# Designing a minibinder against glycine cleavage system H protein

A lysine on a loop, the residue that usually carries the lipoyl group in this protein family, is the landmark of our site on glycine cleavage system H protein from Acidobacteriota. The binder has 63 residues and meets it with two helices and their connecting loop. Every structure and outcome here is a prediction, with no binding measurement behind it.

Target sequence: MGNNPNDIIKVTVDKFIFTFPVGLRYSDSGLWIRLEEGLARVGLSDFAQQRNGDIAFANLPDMGSLVDAGDEIASIETVKVNISLPSPLKGRIVETNSALEDSPELINQDPYGSGWMVVLEVEGLEQEIGKLLDADAYARIAQQQADAELKL

Starting binder: MSEEEKEIIEEAERIIRKIEIAIKILERLANGEYAFGLDRDNQIERLQILIEKLEKLVELLKQ

Structure prediction before any mutation:
């Protein structure tokens, strides 16, 4: 079912459109992961940012920090809720997006581009990233969640 | 300014930013915009809670 890695899966629920770039991997917590020159760039998916709403603050980890999979890698504060985001991978934080300190709305405006949050250095990255959800699998989960939230 | 007062002011500033965002959401709703998961009644309730928290912080600063 997968297409060209540059393709984008679009899911329409009611009037809302959610996008899922095919070349990314996803956690079930709503993070996307992009393989870049042996590193893993991580951000919040379009579905997750729409679901959580406008972001007031993004709290990012210190450079050089070590995280296990499931450890908090970042947190976001919205009008709705404060959310801890679990790391999809074990690794070391090698880059953080400092623009989010002054402009956390970049997560809402450009989730797959300038809204990225951290870059991880991961041992055995190719093998580890294969354990994450592909776009088709994550899109199916997102559609089910959106259907449930809107039918109430 | 004491450290306690600085902490109260910082928390108040965080609350004010959340209020500003909630107001912008209400303006979008009033203009007929729709966003996923957006609910006017929930936004009003969130504003009421945020204002109450801010009032408590102001009382702390009054001594």
């Amino acid at each position: 079912m997968g297409n060209n890695p540059n393709d984008i899966i679009k899911v329409t629920v009611d009037k809302f459109i959610f996008t899922f770039p095919v070349g990314l991997r996803y956690s079930d917590s709503g993070l996307w992961i992009r393989l870049e020159e042996g590193l893993a760039r991580v951000g919040l998916s379009d579905f997750a940012q729409q679901r959580n709403g406008d972001i007031a603050f993004a709290n990012l980890p210190d450079m050089g920090s070590l995280v296990d999979a499931g450890d908090e890698i970042a947190s976001i504060e919205t009008v709705k809720v404060n959310i801890s985001l679990p790391s999809p991978l074990k690794g070391r934080i090698v880059e953080t997006n400092s623009a989010l300190e002054d402009s956390p709305e970049l997560i809402n405006q450009d989730p797959y581009g300038s809204g990225w949050m951290v870059v991880l250095e991961v041992e055995g990255l190719e093998q580890e990233i294969g354990k994450l959800l592909d776009a088709d699998a994550y899109a199916r989960i997102a559609q089910q969640q959106a259907d449930a939230e809107l039918k109430l | 300014m004491s450290e306690e007062e600085k902490e109260i002011i910082e928390e108040a500033e965080r609350i004010i930013r959340k209020i500003e965002i909630a107001i912008k959401i209400l303006e979008r709703l009033a203009n007929g915009e729709y966003a996923f998961g957006l609910d006017r009644d929930n936004q009003i309730e969130r504003l009421q809670i945020l204002i109450e928290k801010l009032e408590k912080l102001v009382e702390l600063l009054k001594q």

Each mutant is compared with the parent sequence, meaning the best design so far. Mutations are always in the binder.

## 1. Binder positions 18 and 37

We change lysine 18 to arginine and glycine 37 to aspartate. Lys18, in the first helix, rests on target Ala56 and pairs with Glu77, while the backbone of loop residue Gly37 hydrogen-bonds to target Lys80.

The pair is predicted to be damaging, and no reliable binding mode emerges. Arginine keeps the charge, so the loss of glycine's flexibility is a plausible cause, though neither mutation is tested alone.

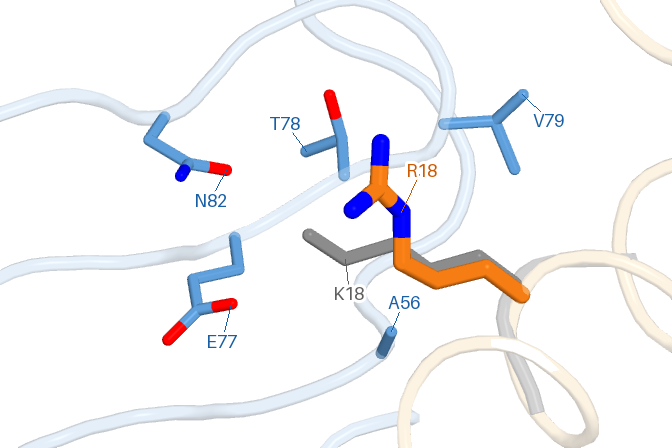
Lysine 18 to arginine, overlaid on the parent's pose near target Ala56, Glu77 and Val79, with the old side chain gray, the new one orange and target residues blue. Throughout, dashed lines are the polar contacts of just the one model drawn; some don't hold up in repeat predictions, and the text doesn't count them.

## 2. Binder positions 14, 21 and 36

This mutant changes arginine 14 to tryptophan, isoleucine 21 to asparagine and phenylalanine 36 to arginine. Arg14 contacts target Phe57 and Glu77, and Ile21 lies on target Asp54, Ala56 and Val79. From the loop, Phe36 fills a target pocket formed by Phe16, Phe18, Phe47, Gln50, Arg51, Ala146, Glu149 and Leu150.

The predicted effect is negative, with no dependable placement of the binder. Losing a salt bridge could be responsible, as could putting polar groups against nonpolar surfaces.

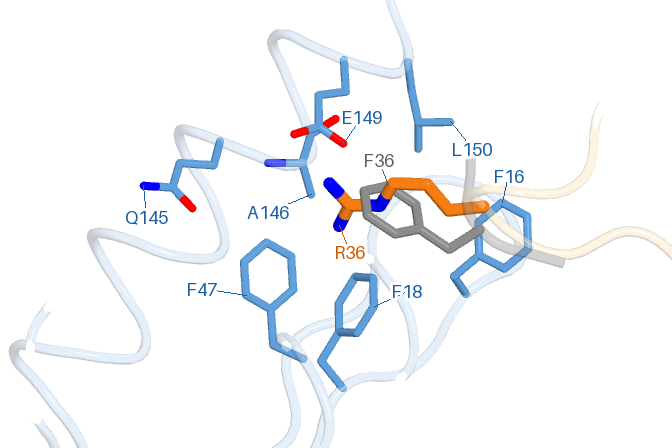
Phenylalanine 36 to arginine, overlaid on the parent's pose among target Phe16, Phe18, Phe47 and Leu150.

## 3. Binder position 21

The only mutation is isoleucine 21 to tyrosine, where the first helix meets target Asp54, Ala56 and Val79.

Tyrosine is expected to reduce affinity, and the modelled complex becomes uncertain. The helix probably lies too close to the target here to accommodate a ring.

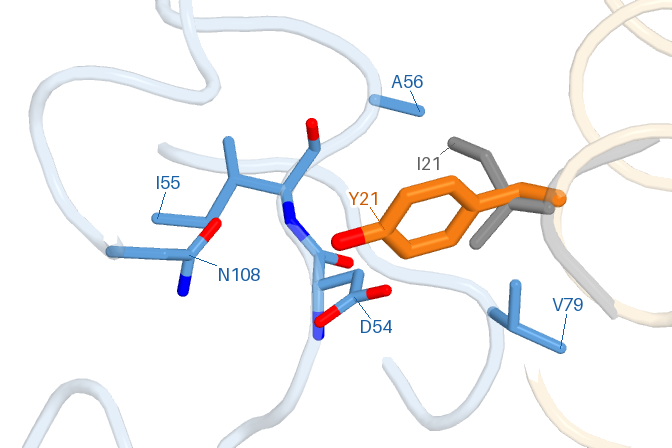
Isoleucine 21 to tyrosine, overlaid on the parent's pose beside target Asp54, Ala56 and Val79.

## 4. Binder positions 22 and 36

Next come alanine 22 to valine and phenylalanine 36 to methionine. Ala22 touches target Val79, and Phe36 occupies the phenylalanine-lined pocket.

Together they are predicted to be damaging, leaving the binder without a clear position. Valine may crowd its neighbour, or methionine may fill the pocket less well than a ring.

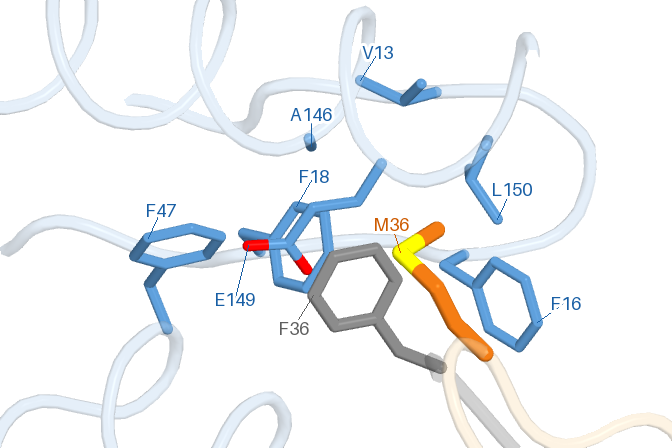
Phenylalanine 36 to methionine, overlaid on the parent's pose near target Phe16, Phe18 and Phe47.

## 5. Binder positions 21 and 36

Here isoleucine 21 to methionine accompanies phenylalanine 36 to methionine. The old residues cover the target's Ala56 and Val79 patch and its pocket, respectively.

We get a negative predicted effect and no trustworthy arrangement. Both sites stay hydrophobic, which suggests that shape and rigidity also matter in at least one of them.

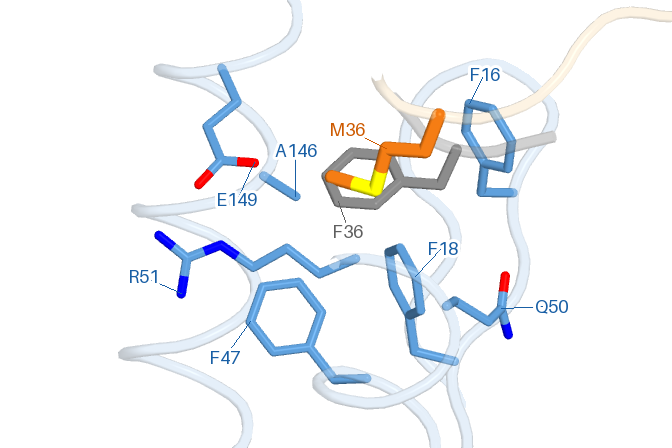
Phenylalanine 36 to methionine, with target Phe16, Phe18, Phe47 and Arg51.

## 6. Binder position 36

Now phenylalanine 36 to valine is tested alone, replacing the ring that reaches target Phe16, Phe18 and Phe47.

This mutant is expected to reduce affinity, and its docking is unresolved. Valine is probably too short to fill the pocket and cannot pair with the target's rings as phenylalanine does.

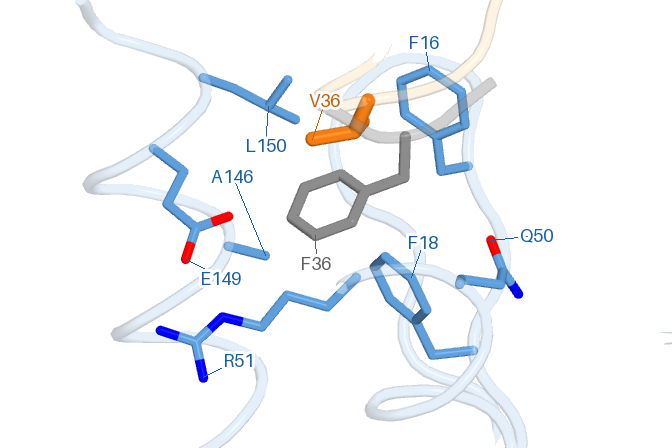
Phenylalanine 36 to valine, overlaid on the parent's pose near target Phe16, Phe18 and Leu150.

## 7. Binder positions 18, 21 and 42

We combine lysine 18 to phenylalanine, isoleucine 21 to valine and asparagine 42 to glutamate. Lys18 contacts target Ala56 and Glu77, Ile21 meets target Asp54, Ala56 and Val79, and Asn42, in the second helix, has no lasting partner.

The combination is predicted to be advantageous and becomes the parent sequence. Binder Phe18 spreads over target Ala56, Phe57, Glu77, Thr78 and Val79. Val21 keeps isoleucine's partners, and Glu42 makes no stable contact. Binder Ile25 gains target Asp54, while contacts from binder Arg17, Ala22 and Phe36 to target Pro104, Val79 and Phe47, respectively, lapse. Broader packing may outweigh the lost salt bridge, but the credit belongs to the set.

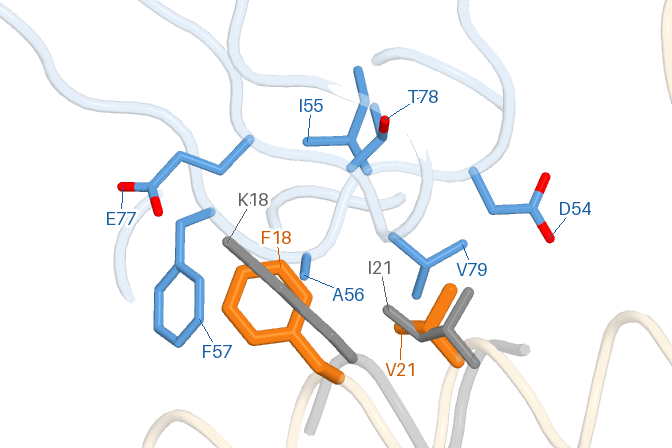
Lysine 18 to phenylalanine and isoleucine 21 to valine, against target Asp54, Ala56, Phe57, Glu77 and Val79.

## 8. Binder position 28

Arginine 28 to tyrosine alters a first-helix residue that forms a salt bridge with target Asp54.

The predicted effect is strongly negative, and no convincing complex remains. Tyrosine cannot supply the positive charge, so this ion pair likely helps hold the helix in place.

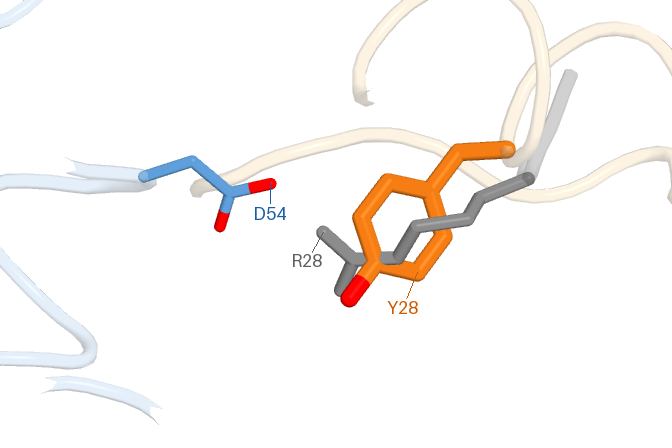
Arginine 28 to tyrosine, overlaid on the parent's pose next to target Asp54.

## 9. Binder positions 17, 18 and 21

The mutations are arginine 17 to leucine, phenylalanine 18 to tyrosine and valine 21 to histidine. Arg17 hydrogen-bonds to the backbone of target Ala56 and leans on Phe57, while binder Phe18 and Val21 cover the adjoining patch around target Ala56 and Val79.

This mutant is expected to reduce affinity sharply, and its placement is unreliable. Leucine's side chain cannot make the hydrogen bond, and histidine brings a ring to position 21, where tyrosine was unfavorable. Any of the three may contribute.

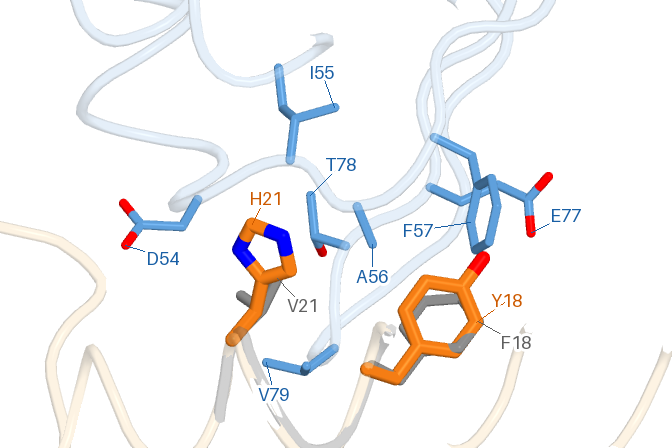
Phenylalanine 18 to tyrosine and valine 21 to histidine, overlaid on the parent's pose by target Ala56, Phe57 and Val79.

## 10. Binder positions 18, 34 and 36

We change phenylalanine 18 to tryptophan, tyrosine 34 to arginine and phenylalanine 36 to proline. Binder Phe18 lies across target Phe57 and Val79, Tyr34 rests on target Lys15 and Phe16, and Phe36 sits in the pocket.

The set is predicted to be severely damaging, with no settled binding mode. Proline would leave the pocket largely empty, which may be enough, although tryptophan's bulk and a positive charge near target Lys15 could also hurt.

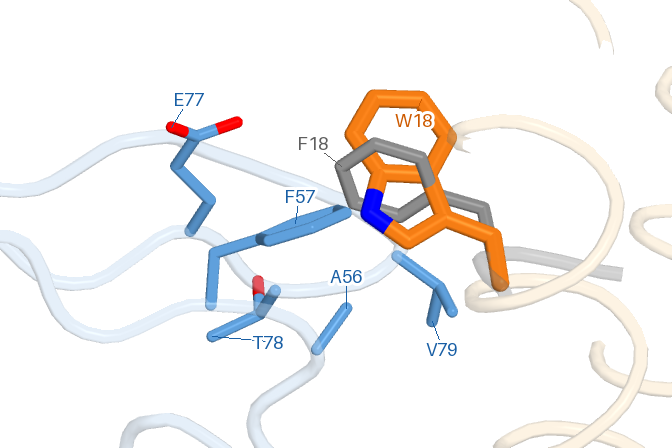
Phenylalanine 18 to tryptophan, with target Ala56, Phe57, Glu77 and Val79.

## 11. Binder positions 18 and 34

Phenylalanine 18 to arginine is paired with tyrosine 34 to threonine. The first ring covers the target patch around Phe57 and Val79, and the second meets target Lys15 and Phe16.

A large negative effect is predicted, and the binder finds no credible position. Although arginine could in principle pair with target Glu77, giving up both rings probably costs too much packing.

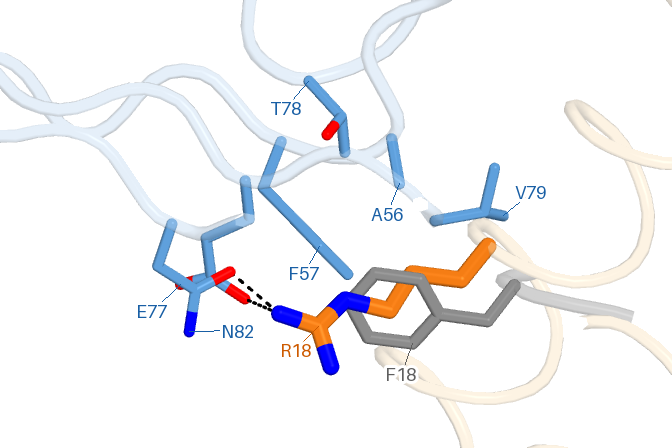
Phenylalanine 18 to arginine, near target Phe57, Glu77 and Val79.

## 12. Binder positions 14, 35 and 36

This mutant carries arginine 14 to leucine, alanine 35 to methionine and phenylalanine 36 to methionine. Arg14 contacts target Phe57 and Glu77, Ala35 grazes target Phe16, and Phe36 fills the pocket.

Overall, it is expected to reduce affinity. Leu14 keeps target Phe57 but loses the salt bridge, Met35 reaches target Gln50 and Gly53, and Met36 gains target Phe47 and Gln50 while losing Leu150. Other contacts shift too, including a new pairing of binder Glu42 with target Lys80. The gains apparently fail to repay the lost charge or ring.

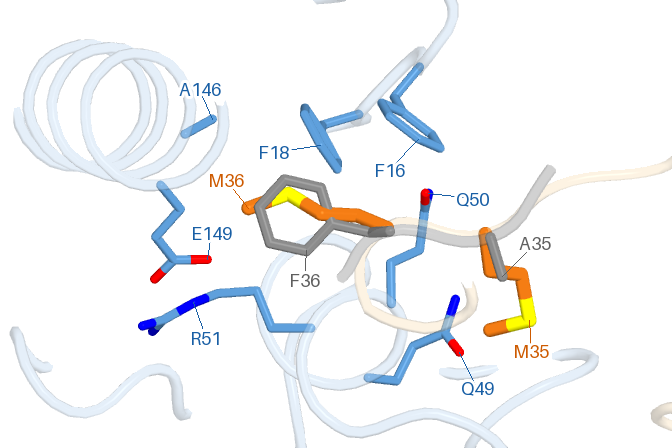
Phenylalanine 36 to methionine and alanine 35 to methionine, with target Phe16, Phe18, Gln50 and Arg51.

## 13. Binder position 35

Alanine 35 to valine enlarges a loop residue that only brushes target Phe16.

The mutation is predicted to be advantageous and joins the parent sequence. Val35 makes just as little contact, so direct packing does not explain the gain. Binder Ile25 now reaches target Val79, and the backbone of Phe36 hydrogen-bonds to target Lys80. Perhaps the branched side chain steadies the loop.

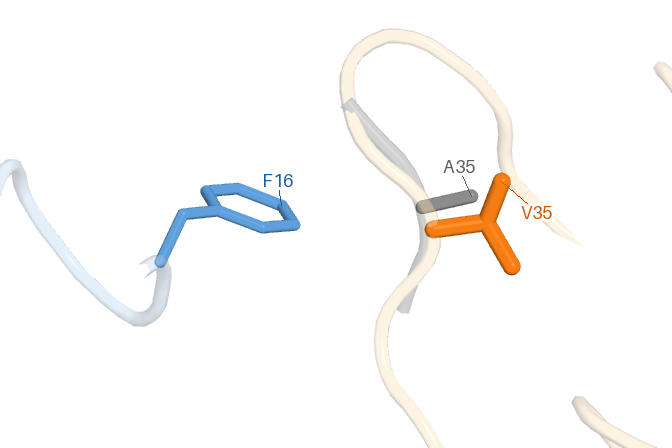
Alanine 35 to valine, beside target Phe16.

## 14. Binder positions 36 and 46

We change phenylalanine 36 to tyrosine and arginine 46 to isoleucine. Phe36 occupies the pocket, with its backbone bonded to target Lys80. Arg46, in the second helix, lies against that lysine and hydrogen-bonds to the backbone of target Val79.

This pair is expected to enhance affinity and is carried forward. Tyr36 stays in the pocket, adds target Phe47 and hydrogen-bonds to Glu149, while Ile46 keeps the contact with target Lys80. Both earlier backbone hydrogen bonds disappear, as does binder Ile25's contact with target Val79. The new hydroxyl may help, as may removing a positive charge beside the lysine.

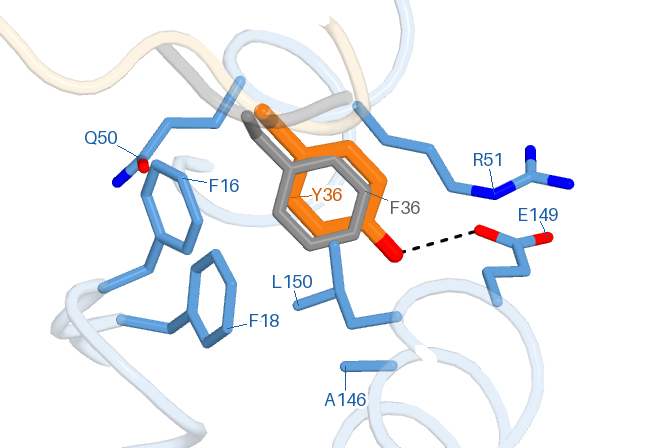
Phenylalanine 36 to tyrosine, among target Phe16, Phe18, Arg51 and Glu149.

## 15. Binder position 46

Isoleucine 46 to methionine replaces the side chain resting on target Lys80.

Here the predicted effect is negative. Met46 contacts target Val79 instead, binder Arg17 loses target Pro104, and Tyr36 loses target Phe47. The more flexible side chain may seat the binder a little differently.

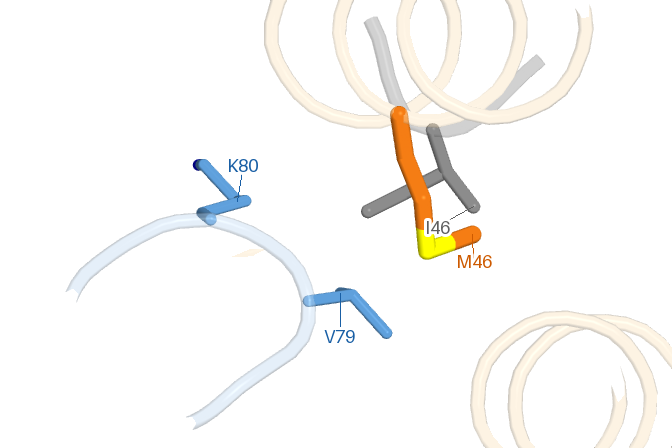
Isoleucine 46 to methionine, with target Val79 and Lys80.

## 16. Binder position 34

The mutation is tyrosine 34 to proline, at the loop's contact with target Lys15 and Phe16.

Proline is predicted to be tolerated, with no clear gain, so the parent sequence stays. Pro34 touches the same residues, suggesting that a nonpolar surface suffices without an aromatic ring.

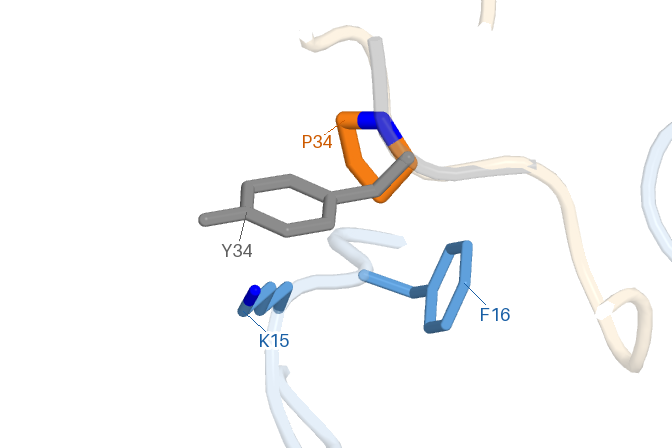
Tyrosine 34 to proline, against target Lys15 and Phe16.

## 17. Binder position 38

Leucine 38 to aspartate changes a loop residue that makes only glancing contact with target Lys80.

The predicted effect is neutral, and the mutation is not kept. Asp38 forms a salt bridge with the lysine, binder Gly37 bonds to it through the backbone, and Ile46 gains target Val79, but Tyr36 loses target Phe47. The new ion pair may only just repay the cost of shedding water.

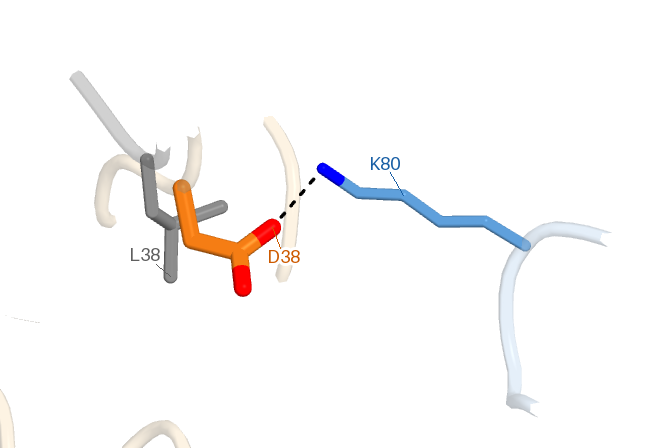
Leucine 38 to aspartate, next to target Lys80.

## 18. Binder positions 36 and 42

We combine tyrosine 36 to isoleucine with glutamate 42 to arginine. Tyr36 fills the pocket and bonds to target Glu149, and in this parent sequence Glu42 forms a salt bridge with target Lys80.

The mutant is predicted to be highly damaging. Ile36 retains target Phe16, Phe18, Gln50 and Arg51 but loses Phe47, Ala146, Glu149 and Leu150. Arg42 puts a positive charge near target Lys80. An underfilled pocket and repulsion probably both contribute.

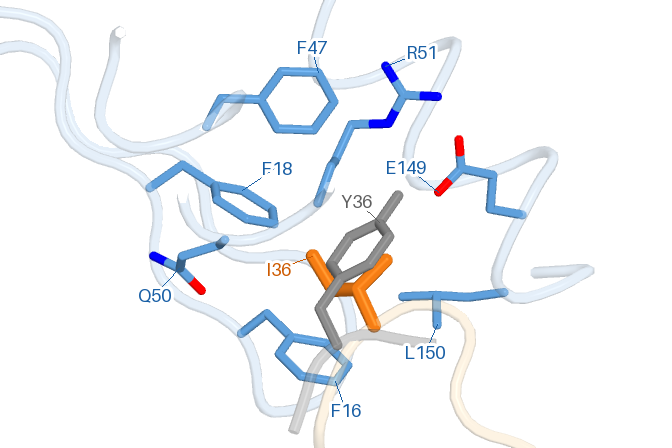
Tyrosine 36 to isoleucine, with target Phe16, Phe18, Phe47, Glu149 and Leu150.

## What this target wants from a binder

The best design is mutant 14, which carries Phe18, Val21, Val35, Tyr36, Glu42 and Ile46. It is predicted to bind far better than the start, and its interface is modelled with confidence.

Final binder: MSEEEKEIIEEAERIIRFIEVAIKILERLANGEYVYGLDRDEQIEILQILIEKLEKLVELLKQ

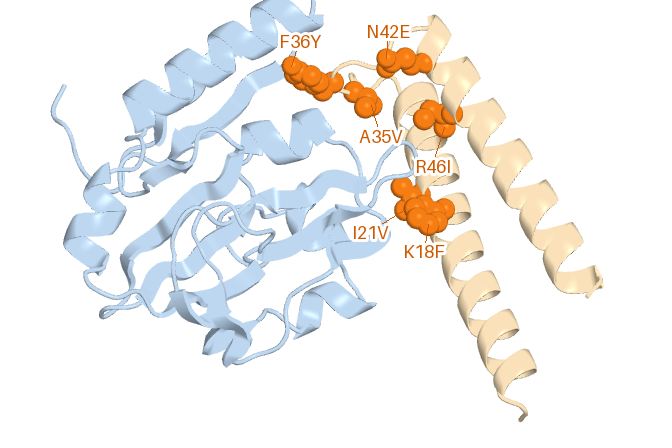
The final complex, with the target pale blue, the binder pale orange and side chains that differ from the start as orange spheres.

The predictions favor an aromatic ring at binder position 36, filling the pocket lined by target Phe16, Phe18 and Phe47, where tyrosine can also bond to Glu149. Every mutant with a nonaromatic residue there fares worse. Nearby, position 34 accepts tyrosine or proline, and valine is preferred to alanine at 35.

Along the first helix, the favored design places phenylalanine 18 and a compact valine 21 over the target's Ala56 and Val79 patch. Arginines flank them: Arg14 pairs with target Glu77, Arg17 bonds to the backbone of target Ala56, and Arg28 pairs with target Asp54, the only one of these tested alone.

Around target Lys80, the predictions favor glutamate at binder position 42 and isoleucine at 46, with Ile49 also packing there, while an extra acid at 38 adds no clear benefit. They argue against a ring at 21, losing the charge at 28, methionine at 46 and, more tentatively, a positive charge facing the lysine.